Student: The target is a putative restriction endonuclease domain-containing protein from Aquisphaera: MRKIVPFRLDVAGYDALDAAGTFADRRVELLNGLLVMMTTGPAHDNAVTVLGDLLEGLLPKDDWTVREEKPLVLSRHWKPIPDLVVLRGPRARYARRTPDRHDVALVVEVSDTTYPKDSGPKRRAYSRAGIREYWIIDLARRVVEIHIAGAQGLGLHATIAEHGPIPLRLDDIDFEPIPTDELFP

The starting minibinder, of 71 residues, is: DEAFEFIIRRRGKVFRALVKVLKKQARENGRDKEYIKEALKELLKQFSRNNDGFFDFDSDLPALLDFIDFD

Where is the site?

Tutor: It spans the target's Val5 to Asp10 loop, a helix bearing Leu17, the loop from Gly21 to Arg26, strand residues Val28, Leu34, Leu35 and Met37, and Arg76. The starting binder has no reliable placement. All structures and outcomes here are computed, not measured.

Student: Is L18F+F47W a predicted downgrade from the start?

Tutor: No, an upgrade, and it becomes the baseline. A definite pose appears: in the binder's first helix, Phe18 rests on target Leu17, Thr22 and Leu35, and in its second, Trp47 covers target Phe23, Val28 and Leu35. Larger rings plausibly suit this greasy surface, though neither earns separate credit.

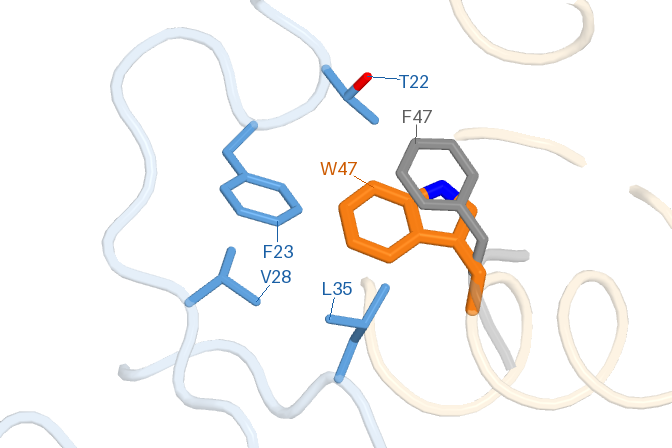
F47W near target Thr22, Phe23, Val28 and Leu35, with the old side chain gray, the new orange and target residues blue. These views use one predicted model apiece and draw its polar contacts as dashes; the text follows the consensus of the predictions, so the two can differ.

Student: Is Q25H+Y35V+W47Q likely to make the binder stickier?

Tutor: No, likely far less sticky, with no dependable pose. In the baseline, binder Gln25 hydrogen-bonds to the backbone of target Arg8 and Asp10, and Tyr35 to that of Val5. Both are replaced while position 47 turns polar, so any of the three could be responsible.

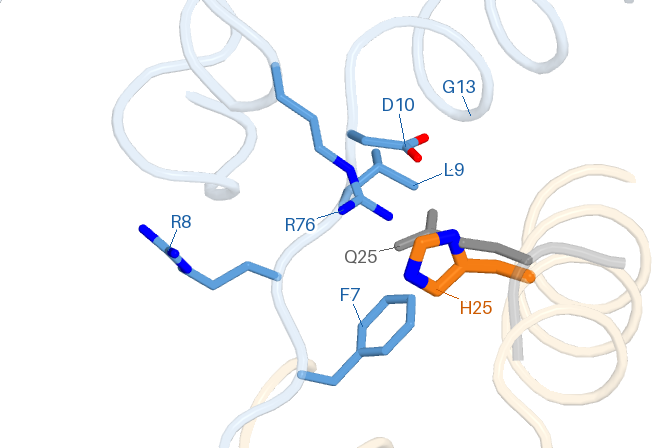
Q25H beside target Phe7, Arg8, Leu9 and Asp10.

Student: What does A39L+W47L do to complex formation?

Tutor: It is predicted to be strongly disfavoured, and the pose becomes uncertain. Binder Ala39, in the second helix, lies against target Phe7, where leucine may be too big. Leu47 also offers less surface than tryptophan.

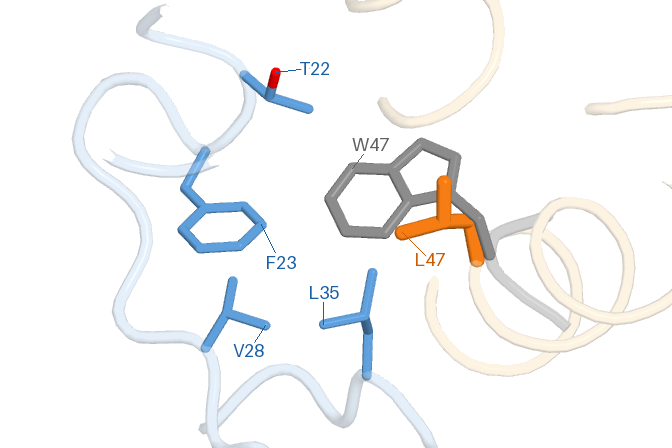
W47L laid onto the earlier pose, near target Phe23, Val28 and Leu35.

Student: Is N29E going to bind worse?

Tutor: No, the prediction is better, so we keep it. Asn29, in the binder's first helix, hydrogen-bonds to target Arg76; glutamate makes that a salt bridge. The charge pairing apparently outweighs a lost contact between binder Val14 and target Thr22.

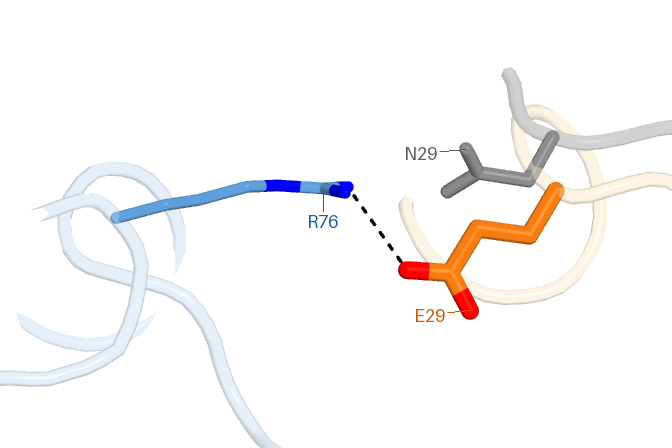
N29E beside target Arg76.

Student: Does R31I+Q46D+N51F bind more tightly than the baseline?

Tutor: No, predicted binding is much weaker, without a settled pose. The binder's loop residues Arg31 and Asn51 only graze the target, but Gln46 lies on target Leu34 and Leu35 and hydrogen-bonds to the latter's backbone. Aspartate, shorter and charged, may fail there, though it is not tested alone.

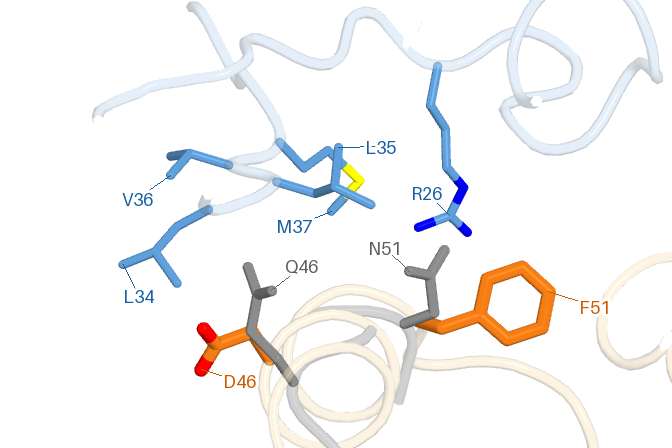
Q46D and N51F near target Arg26, Leu34, Leu35 and Met37.

Student: Evaluate F18Q+Q25V+E29Y: better, worse or equivalent?

Tutor: A far worse binder in the model, with no reliable placement. The binder gives up Phe18's hydrophobic ring, Gln25's hydrogen-bonding amide and Glu29's charge opposite target Arg76, so the blame cannot be divided.

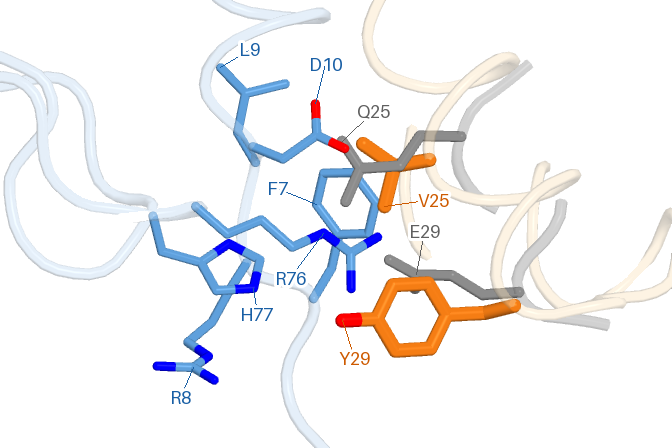
Q25V and E29Y laid onto the earlier pose, near target Arg8, Asp10 and Arg76.

Student: Should K13R+Q25S+Y35P count as a downgrade?

Tutor: Yes, a large predicted downgrade, and no clear pose emerges. Binder Lys13 only brushes target Ala20, so the other edits look likelier causes. Serine probably cannot span Gln25's distance to the target backbone, and proline removes Tyr35's bonds to target Val5 and Phe7 while potentially distorting the helix.

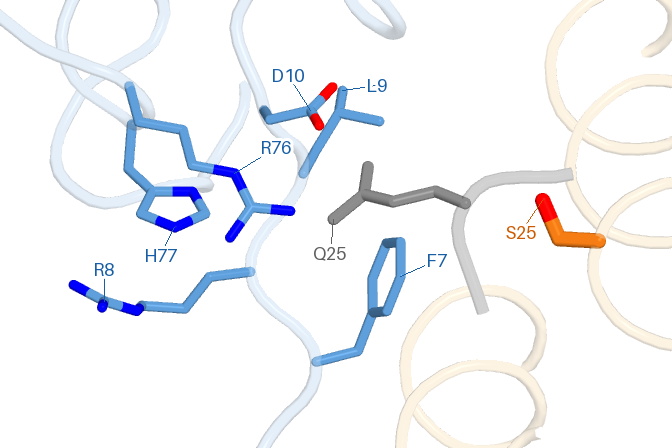
Q25S laid onto the earlier pose, near target Phe7, Arg8, Leu9 and Asp10.

Student: Would R31F make it stickier?

Tutor: No, likely less sticky. The binder's loop arginine skims target Val5, whereas phenylalanine packs against target Phe7, and binder Val14 regains target Thr22. These added contacts do not explain the decline.

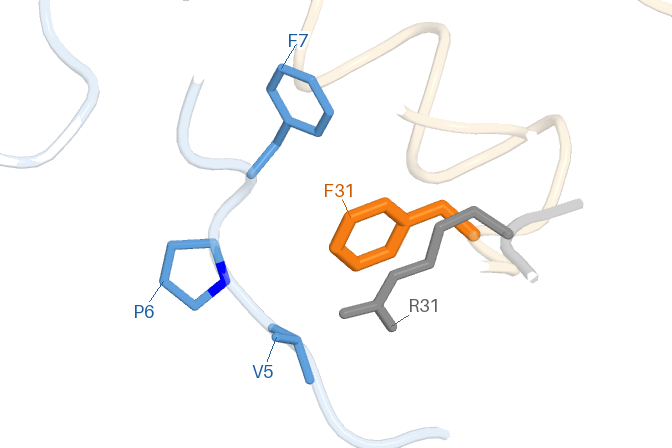
R31F beside target Val5, Pro6 and Phe7.

Student: How does A17L+W47V+N50I affect complex formation?

Tutor: It is predicted to be favoured, giving a new baseline. Binder Leu17 presses on target Leu17, which alanine hardly reached. Val47 keeps only target Thr22, but Ile50, trading asparagine's bond to the target Leu35 backbone, covers Phe23, Arg26, Val28 and Leu35. It seems to inherit tryptophan's job. Elsewhere, binder Phe18 and Val21 shed some contacts, Leu43 reaches target Leu17, and Glu28 pairs with target Arg76 while nearing the like-charged Asp10.

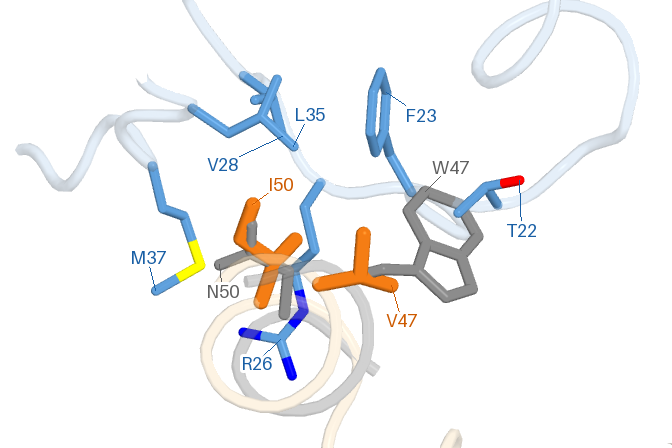
N50I and W47V near target Thr22, Phe23, Val28 and Leu35, with the old binder laid onto the new pose.

Student: Will Q46I bind worse?

Tutor: Yes, far worse by prediction, leaving no trustworthy pose. Isoleucine's side chain cannot make binder Gln46's hydrogen bond to the target Leu35 backbone. This lone edit suggests that the bond matters even among greasy neighbours.

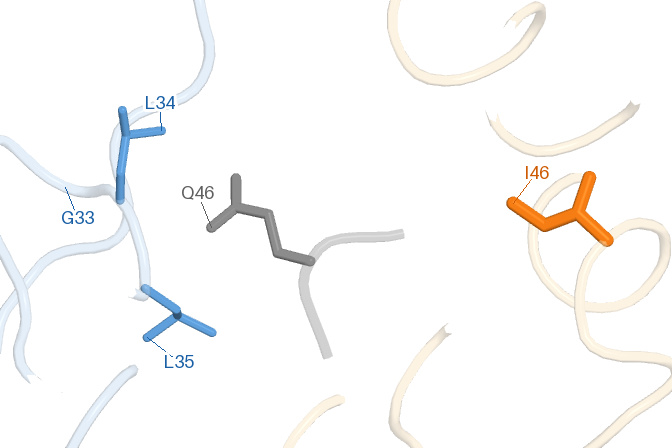
Q46I laid onto the earlier pose, near target Gly33, Leu34 and Leu35.

Student: Does E28D+E29N+E42D bind more tightly?

Tutor: No, modelled binding is weaker. Both binder salt bridges to target Arg76 disappear: the shorter Asp28 scarcely reaches it, and Asn29 makes no lasting contact. Position 42 grazes target Phe7 either way, so the lost charge pairing is the likelier cause.

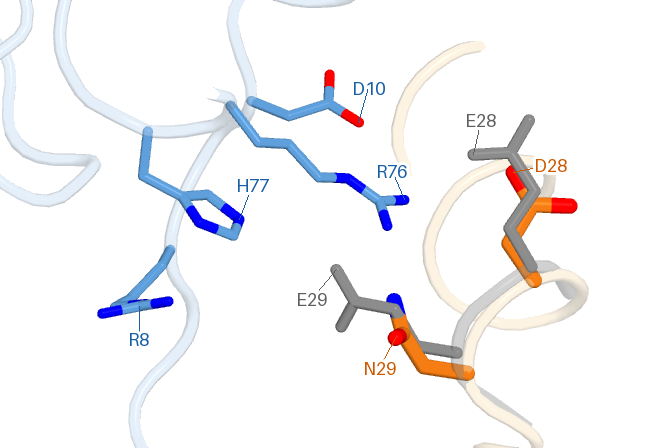
E28D and E29N near target Asp10 and Arg76.

Student: Is E38Q better, worse or equivalent?

Tutor: Equivalent in the prediction, so the baseline stays. Glu38, in the binder's second helix, has no steady partner, and glutamine merely brushes target Arg2.

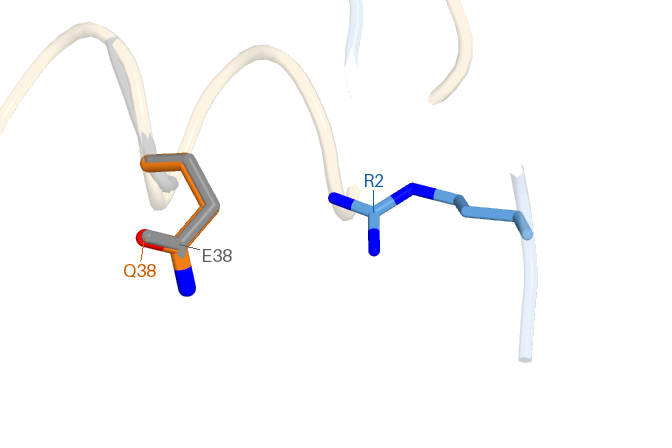
E38Q near target Arg2.

Student: Is V21P a downgrade?

Tutor: Yes, a computed downgrade. Binder Val21 sits against target Gly13, and proline loses that contact. It probably strains the first helix too: binder Leu17, Phe18 and Gln25 each lose a packing partner, despite new contacts with target Ala20 and Leu9.

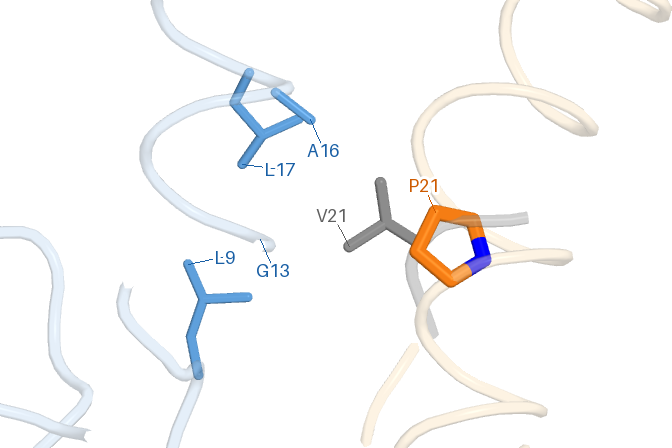
V21P near target Leu9, Gly13, Ala16 and Leu17.

Student: Is L22I+N51V+F54L likely to be stickier?

Tutor: Yes, likely stickier, and all three carry forward. Binder position 22 stays on target Phe7. Val51 exchanges asparagine's bond to the target Thr22 backbone for packing on Phe23, which binder Ile50 releases. Leu54 just touches target Thr22, where phenylalanine had no steady contact. Val51's nonpolar fit may help, but it is not isolated.

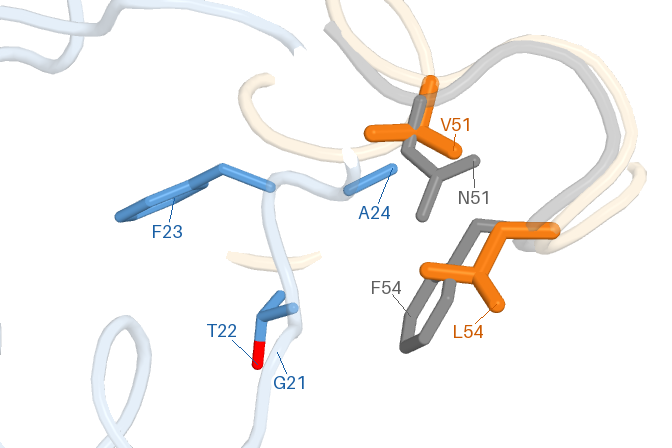
N51V and F54L near target Thr22 and Phe23.

Student: What is the outlook for the complex with E29M+Q46Y+L54W?

Tutor: Its formation is predicted to be strongly disfavoured, with no convincing pose. Binder Met29 cannot form a salt bridge with target Arg76, tyrosine replaces Gln46's backbone-binding amide, and tryptophan adds bulk at a marginal contact. The first two echo earlier losses.

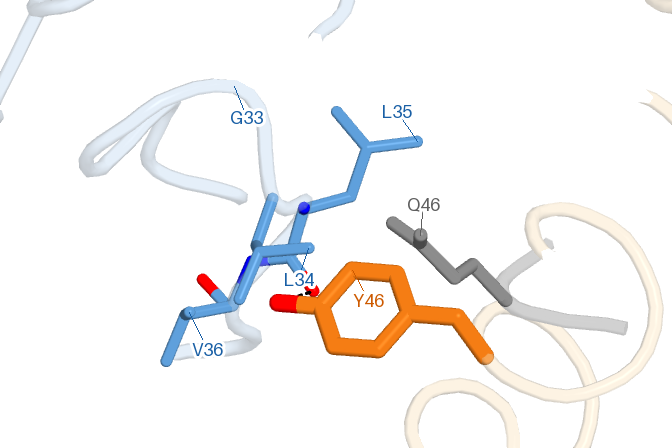
Q46Y near target Leu34 and Leu35.

Student: Is A39L on its own going to bind worse?

Tutor: Yes, it is expected to bind far worse. Leucine still meets target Phe7, but the binder shifts. Its Tyr35 loses Phe7, Arg31 loses Val5 and Glu28 loses Arg76, although Val21 and Gln25 gain contacts. There seems to be too little room, which may also account for A39L+W47L.

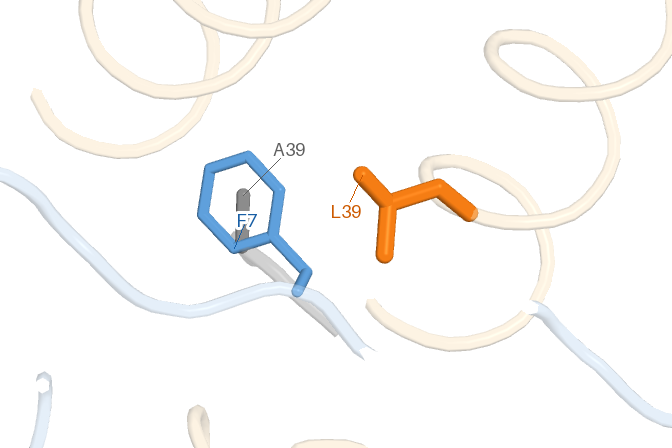
A39L beside target Phe7, with the old binder laid onto the new pose.

Student: Does A63T bind more tightly?

Tutor: No, predicted binding is essentially unchanged, and we keep alanine. Neither side chain, in the binder's third helix, makes steady contact with the target.

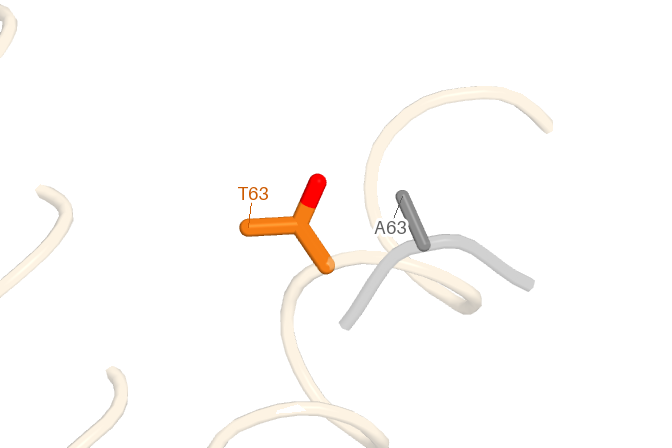
A63T, with no target residue close enough to draw.

Student: And G53E: better, worse or equivalent?

Tutor: A better binder by prediction, and it is retained. The binder's loop glycine has no steady contact, while glutamate forms a salt bridge with target Arg26, the probable source of the gain.

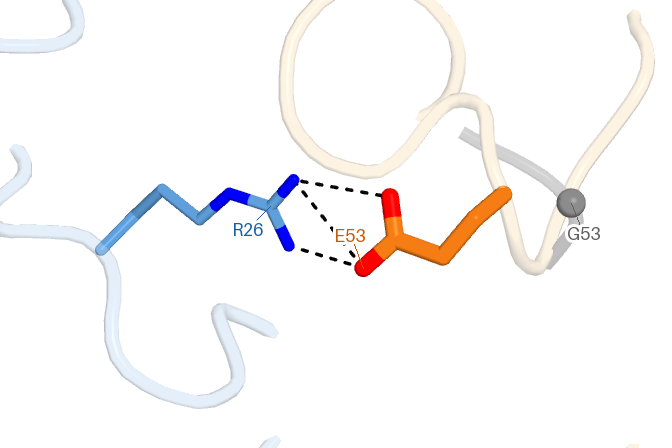
G53E beside target Arg26.

Student: Which design is best overall?

Tutor: That last baseline, predicted to bind far better than the start, with a confident interface. It carries A17L+L18F+L22I+N29E+F47V+N50I+N51V+G53E+F54L: DEAFEFIIRRRGKVFRLFVKVIKKQAREEGRDKEYIKEALKELLKQVSRIVDELFDFDSDLPALLDFIDFD

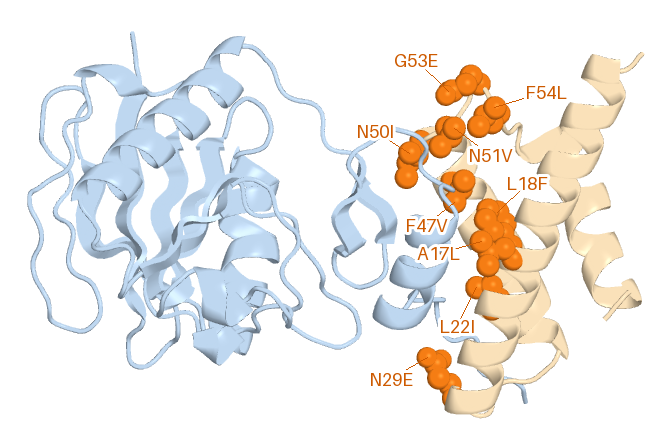
The final complex, target pale blue and binder pale orange, with side chains that differ from the start as orange spheres.

Student: So what does this target want?

Tutor: The predictions favour a hydrophobic face with well-placed polar partners. Binder Leu17, Phe18 and Leu43 gather on target Leu17, while Val47, Ile50 and Val51 cover Thr22, Phe23, Val28, Leu35 and Met37. Binder Ile22, Tyr35 and a small Ala39 meet target Phe7.

They also favour glutamates at binder 29 and 53, facing target Arg76 and Arg26, and glutamines at 25 and 46 to hydrogen-bond with the target backbone. The evidence is firmer for Gln46, since Gln25 only changes alongside other residues.

They disfavour bulk at binder 39, proline at 21, phenylalanine at 31, and losing the amide at 46 or the charge at 29. Extra contact alone is no guarantee, and the edits at 38 and 63, outside the main interface, make little predicted difference.